Student: The target is an antibiotic biosynthesis monooxygenase from Vibrio: MTTLYVTAGLVLSSERPRQEVLAAMRQLTQATLTEPGCVSFEFLAHHADPSRFTLWERWDSEAALDAHYHKAHTRAYLSQGWTRIESLHKHYSLTSPEA

The starting nanobody, numbered sequentially, is: QVQLQESGGGLVQAGGSLRLSCAASGNISSLNVYGWYRQAPGKERELVASIDSRGSTNYADSVKGRFTISRDNAKNTVYLQMNSLKPEDTAVYYCAATVIPYSSIEKYGEEDYLYWGQGTQVTVSS

Co-folded model of the target and the binder:
Amino acid sequence: MTTLYVTAGLVLSSERPRQEVLAAMRQLTQATLTEPGCVSFEFLAHHADPSRFTLWERWDSEAALDAHYHKAHTRAYLSQGWTRIESLHKHYSLTSPEA
Amino acid sequence: QVQLQESGGGLVQAGGSLRLSCAASGNISSLNVYGWYRQAPGKERELVASIDSRGSTNYADSVKGRFTISRDNAKNTVYLQMNSLKPEDTAVYYCAATVIPYSSIEKYGEEDYLYWGQGTQVTVSS
Repeated sequence: MTTLYVTAGLVLSSERPRQEVLAAMRQLTQATLTEPGCVSFEFLAHHADPSRFTLWERWDSEAALDAHYHKAHTRAYLSQGWTRIESLHKHYSLTSPEA
Repeated sequence: QVQLQESGGGLVQAGGSLRLSCAASGNISSLNVYGWYRQAPGKERELVASIDSRGSTNYADSVKGRFTISRDNAKNTVYLQMNSLKPEDTAVYYCAATVIPYSSIEKYGEEDYLYWGQGTQVTVSS
């Protein structure tokens, strides 16, 4: 069993107030953390560029990640255009105790 | 940001061939899947072919054996080779791409494609 690590590079793409974008991120995070197989899910702001974010994720399996993209909360977040996905990479850990 | 630009469309007689190209530019290293869609007048847009980063492909039944999707990573370009063209192939052809990382090519639907080109017209005369 190998934990799946995911990083997504995001760029702010909404004209809505920043406070509303952050609330949408928190709502997605809260919902995603309840999903079966979600180990961690966290939005991180970039130190030097407030319009950019990194989303760090850990999933128990590819199937769990696939299911995440079908969840209503994920689809709603993407459809509202809060952020645009600029990059997305899947990883496995080289140093994790569970490797 | 990602931009997709199609080329290679045109008028061709039934039985002929065309090769469509889709040049991708911008932050393209994260693009996982490219797809070709088409839309004929009065019809819904439909998948023609798709290809992932590992080279796995998916084809609509109506084009199997006649169309081939391929990618040239050095040129950041995806191709659709269309052979044995029929009047029913007449449509606007769109290049599409996504970063969504589903585990297999068959899991992608039209709604999963995040980036779309402007389209190129293909007209097949009888």

Tutor: Every structure and change in binding here is predicted, not measured.

Student: So if I introduce S30→R, P101→T and Y115→S, does predicted binding go down?

Tutor: Yes, it drops, and the starting design remains the template. Binder S30 hydrogen-bonds to the backbone of target E86, while P101 rests against target Y69, L88 and K90. The variant cannot be placed reliably, so its new contacts are unknown.

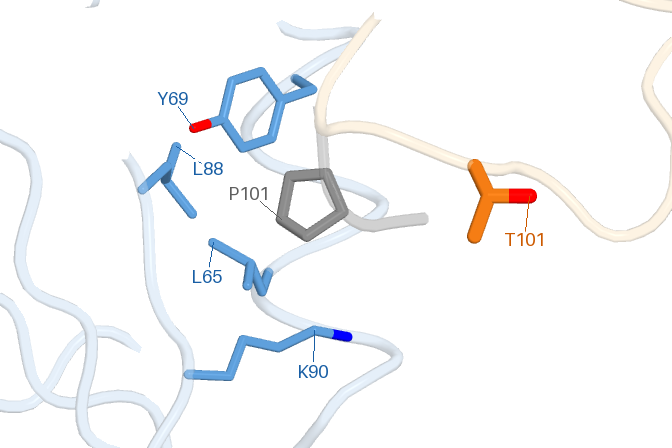
P101→T, overlaid on the earlier pose near target Y69, L88 and K90, with the old side chain gray, the new orange and the target blue. Throughout, dashed lines are the polar contacts of just the one model drawn; the text follows the consensus of the predictions, so the two can differ.

Student: Do S30→P, S53→F and K107→R do anything to modelled binding?

Tutor: Yes, they strengthen it, making this the template. In CDR1, P30 lies against target E86 without serine's hydrogen bond. In CDR3, R107 forms salt bridges with target E62 and D66, where lysine reached only D66; arginine's broader charged tip may help. F53 makes no lasting contact. The pose also shifts, bringing binder V99 onto target L78 and breaking other contacts, so credit is hard to assign.

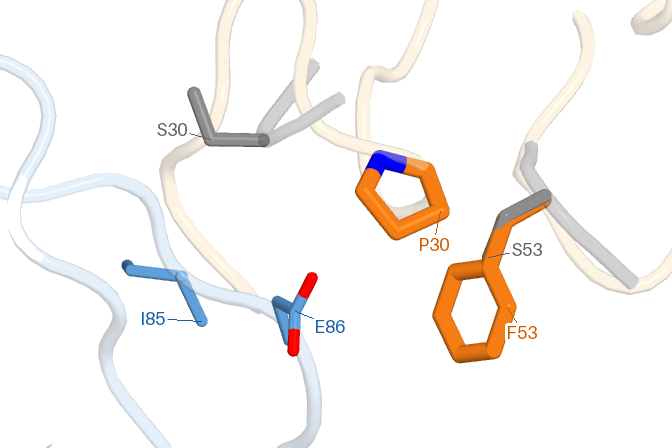
S30→P and S53→F, with the old binder overlaid on the new pose and target I85 and E86 shown.

Student: Might the P101→Y, E111→S, L114→F variant be expected to bind more poorly?

Tutor: Yes, much more poorly, with no dependable pose. Binder P101 nestles against target Y69 and L88, where tyrosine may be too bulky. E111 bonds to target R75 through its backbone, and L114 only grazes the target.

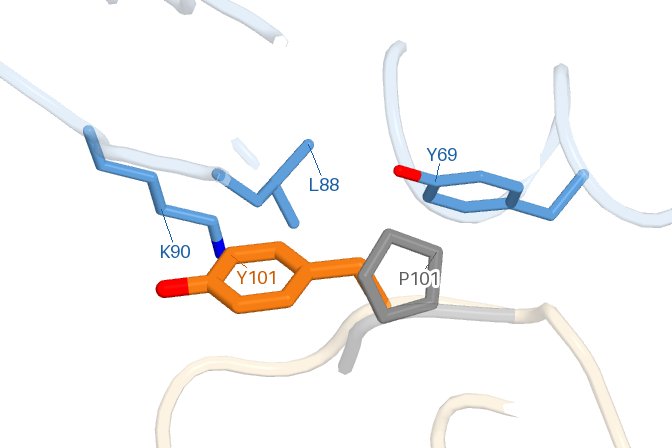
P101→Y beside target Y69, L88 and K90.

Student: With N27→K, S29→D and R107→H, is predicted binding tighter or looser than the template's?

Tutor: Far looser, and the placement is uncertain. Binder S29 hydrogen-bonds to the backbone of target I85, which aspartate may do poorly. Histidine, shorter and mostly neutral, is unlikely to replace R107's salt bridges.

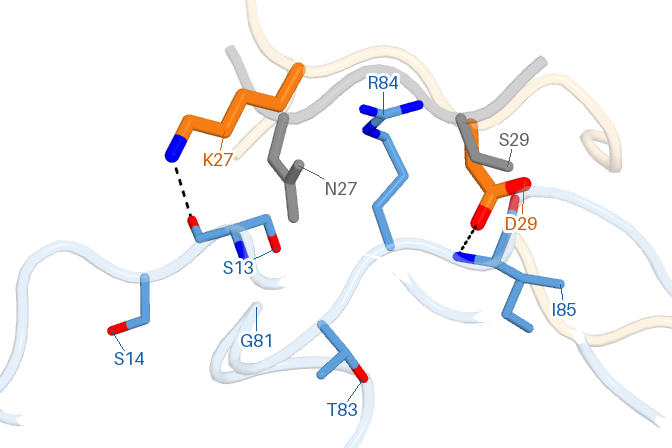
S29→D and N27→K near target S13, R84 and I85.

Student: Going by the predictions, would I regret ordering N27→S, L31→V and Y102→R?

Tutor: Probably; binding gets much worse, with no clear pose. Binder L31 covers the target strand at I85, E86 and S87, and valine may fall short. Arginine would replace Y102's ring, which lies against target D66 and Y69 and hydrogen-bonds to H70.

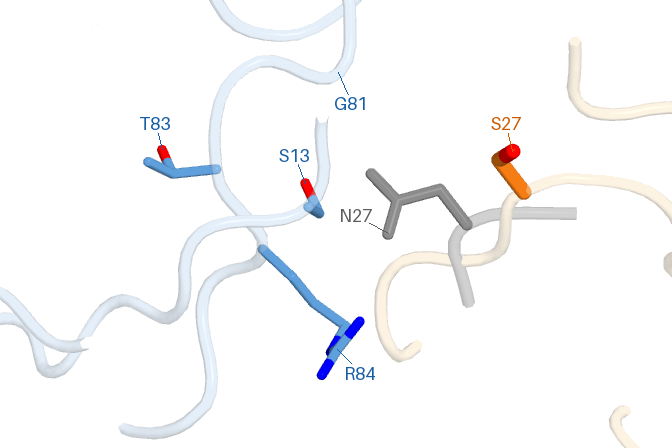
N27→S, overlaid on the earlier pose near target S13, G81 and R84.

Student: If I introduce P30→L, L31→I and S103→T, does computed binding fall?

Tutor: Yes, steeply, and no arrangement is convincing. Binder P30 and L31 both meet the target strand around E86. Losing proline's rigidity or branching closer to the backbone could spoil that fit. S103 only brushes target E62 and K90.

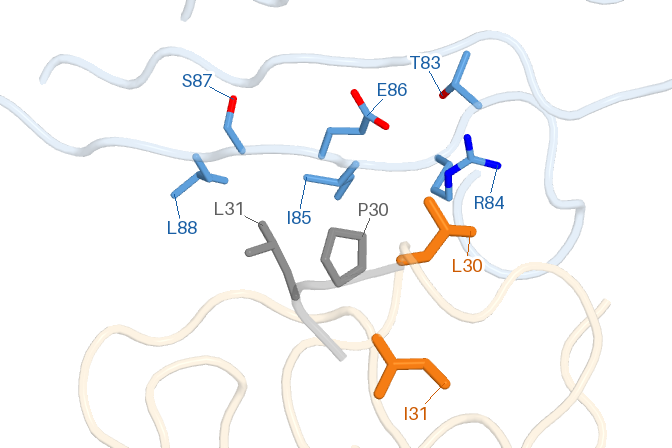
P30→L and L31→I, overlaid on the earlier pose along target I85 to L88.

Student: Do S56→K, V99→P and P101→Y change predicted binding at all?

Tutor: Yes, they weaken it greatly, leaving the pose unresolved. Binder S56 has no stable contact, but V99 touches target L78. Adding one proline and removing another could reshape CDR3 where it meets target Y69 and L88.

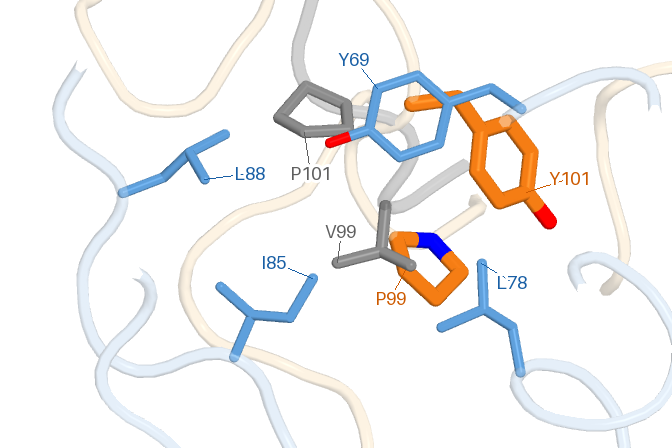
P101→Y and V99→P near target Y69, L78 and L88.

Student: Should I expect poorer binding from L31→W, I100→Y and Y115→R?

Tutor: Yes, far poorer, with no trustworthy pose. Binder L31 sits on the target strand and I100 against target Y69, so large rings may crowd both sites. Y115's hydrogen bond to the backbone of target L78 is also at stake.

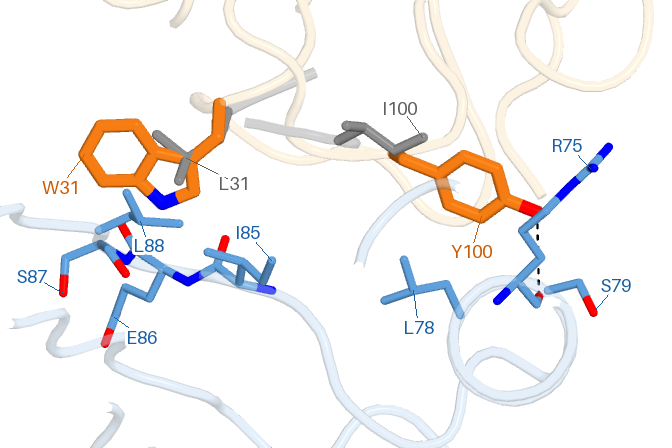
L31→W and I100→Y near target L78, I85 and L88.

Student: Does the S29→V, Y102→S, Y115→D variant bind more tightly or loosely in the prediction?

Tutor: Much more loosely, without a settled position. Valine lacks the hydroxyl that binder S29 can offer target I85, and serine probably cannot fill Y102's space against target D66 and Y69.

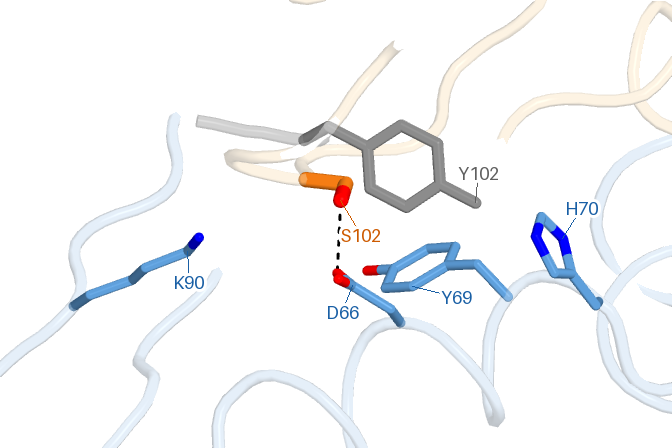
Y102→S beside target D66, Y69 and H70.

Student: Are I100→R, P101→V and D112→F swaps I'd regret?

Tutor: Probably; predicted binding is much worse and the pose doubtful. Binder I100 and P101 provide nonpolar contact with target Y69, which charge and a looser backbone may disturb. Phenylalanine cannot keep D112's salt bridge to target R75.

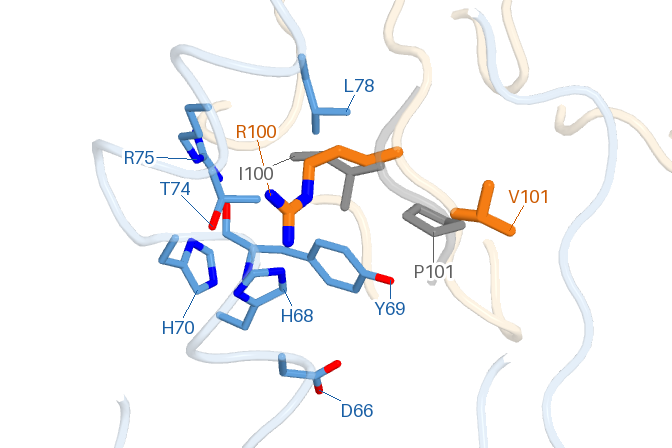
I100→R and P101→V, overlaid on the earlier pose near target Y69, H70 and R75.

Student: If I introduce S29→D and L114→A, does modelled binding go down?

Tutor: Yes, sharply, with no reliable placement. Binder L114 only skims target R75 and L78, so I suspect the lost S29 hydroxyl at target I85, although this step cannot separate the swaps.

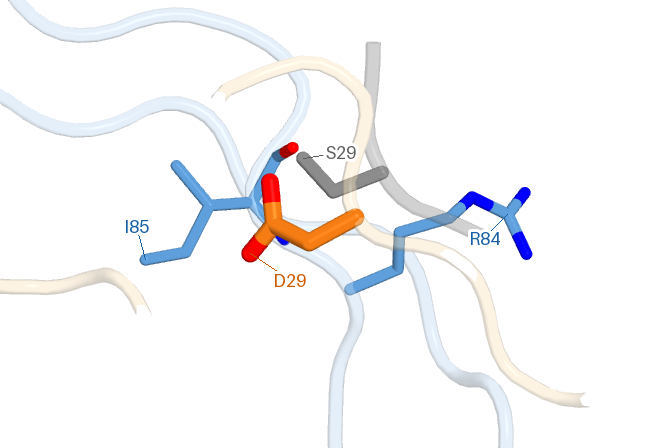
S29→D, overlaid on the earlier pose beside target R84 and I85.

Student: Do N27→D, R107→Y and D112→Y affect predicted binding?

Tutor: Yes, they weaken it severely, and no clear pose emerges. Binder N27 makes only glancing contact, but the tyrosines remove the charges that pair with target E62, D66 and R75, a plausible cause.

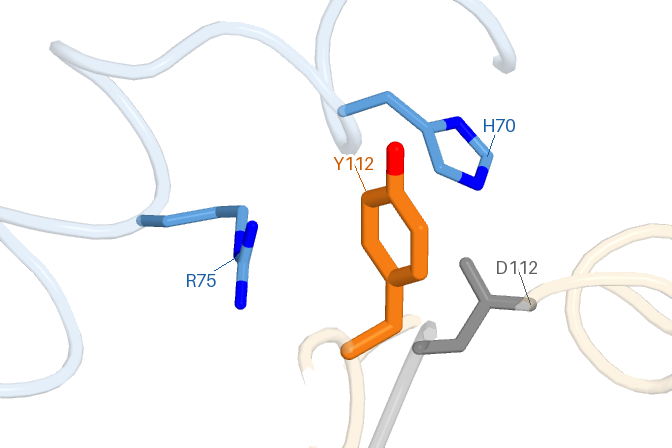
D112→Y beside target H70 and R75.

Student: Might Y102→L, D112→T and Y115→D be expected to bind more poorly?

Tutor: No, binding should be similar, so the template stays. Binder L102 still lies against target D66 and Y69, without bonding to H70. T112 gives up the salt bridge to target R75, D115 loses steady contact, and R107 lets go of target E62. Those polar links appear dispensable here, so losing D112's charge may not explain the earlier drops.

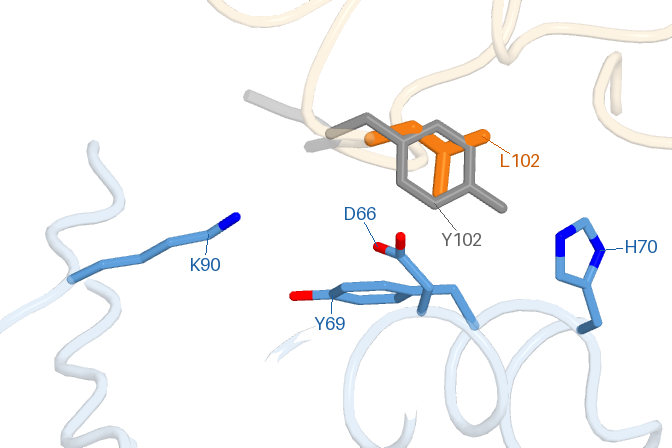
Y102→L beside target D66, Y69 and H70.

Student: With P30→T and Y102→T, is computed binding tighter or looser?

Tutor: Looser, with an uncertain pose. Threonine at binder position 102 may be too small to cover target D66 and Y69 as tyrosine and leucine do. Losing P30 against target E86 could also contribute.

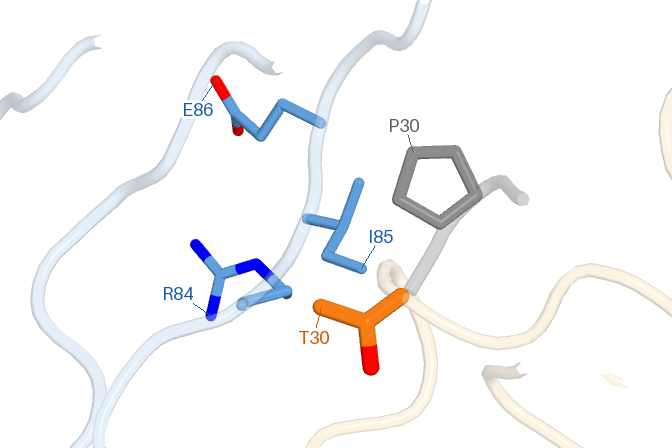
P30→T, overlaid on the earlier pose near target R84, I85 and E86.

Student: Would I regret ordering P101→Y and E111→D?

Tutor: Probably; predicted binding gets worse. Binder Y101 touches target H70 instead of Y69 and L88, suggesting it cannot occupy proline's niche. D111 loses the backbone bond to target R75, and R107 loses target E62, though Y102 now leans on H70.

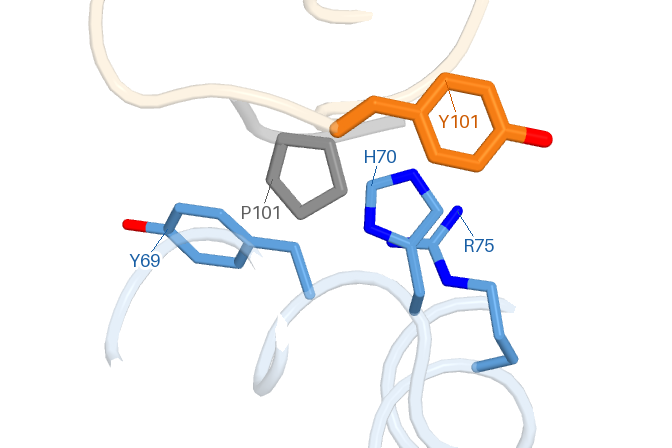
P101→Y near target Y69, H70 and R75, with the old binder overlaid on the new pose.

Student: If I introduce S29→D, I100→L and D112→G, does predicted binding drop?

Tutor: Yes, heavily, with no credible pose. Binder S29's bond to target I85 is again a suspect. Leucine may also fit target Y69 differently from I100, and glycine may loosen CDR3 beside target R75.

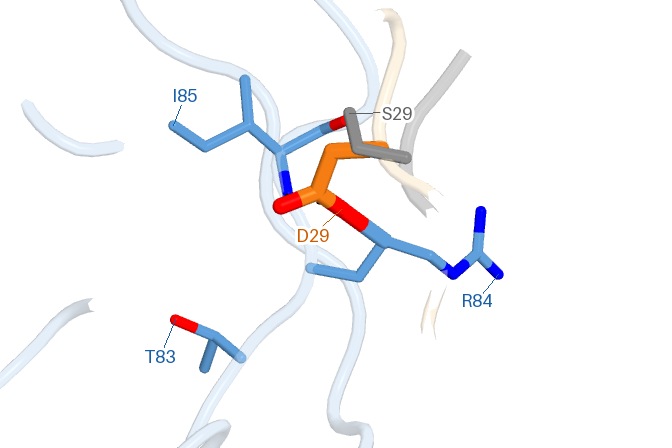
S29→D beside target T83, R84 and I85.

Student: Do L114→F and Y115→S do anything to modelled binding?

Tutor: Yes, they strengthen it greatly, and both enter the template. Binder F114 lies against target L78 and S79, where leucine hardly reached the helix, while S115 gives up tyrosine's bond to L78. Binder N27 now hydrogen-bonds to target R84, and S103 touches target E62 and bonds to D66, though R107's bridge to E62 goes. The larger nonpolar surface at 114 plausibly helps, but neither swap is tested alone, and each also appears in a weaker variant.

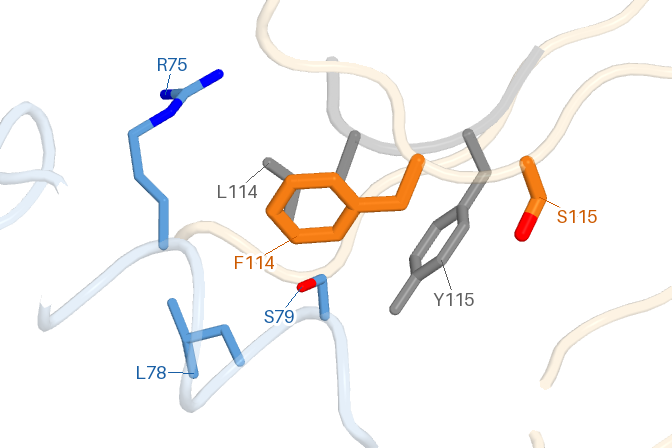
L114→F and Y115→S beside target R75, L78 and S79.

Student: Which design comes out best overall?

Tutor: That one, carrying S30→P, S53→F, K107→R, L114→F and Y115→S. It is predicted to bind far better than the start, with moderate confidence in its interface.

Its sequence is: QVQLQESGGGLVQAGGSLRLSCAASGNISPLNVYGWYRQAPGKERELVASIDFRGSTNYADSVKGRFTISRDNAKNTVYLQMNSLKPEDTAVYYCAATVIPYSSIERYGEEDYFSWGQGTQVTVSS

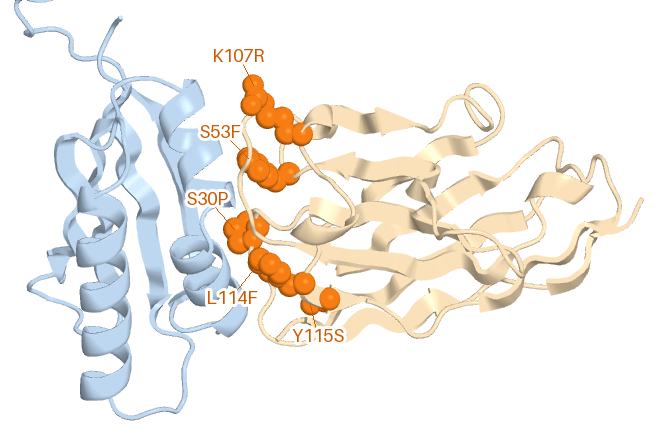
The final complex, with the target pale blue, the binder pale orange and the side chains changed from the start as orange spheres.

Student: What does this target want from a binder?

Tutor: Along the target strand from R84 to L88, the predictions favor a CDR1 with hydrogen-bonding N27 and S29, rigid P30 and midsized, nonpolar L31.

Against the target's helices, they favor nonpolar V99, I100 and P101 in CDR3, covering target L78 and Y69, followed by a sizeable side chain at 102, tyrosine or perhaps leucine. Target D66 suits the binder's S103 hydroxyl and positive R107, and target L78 and S79 suit F114's ring. Binder D112 pairs with target R75 but seems replaceable, and 115 need not touch the target.

They disfavor replacing binder S29, L31, I100 or P101, putting small polar residues or arginine at 102, and removing the charge at 107. Because the swaps always come in groups, these preferences remain inferences.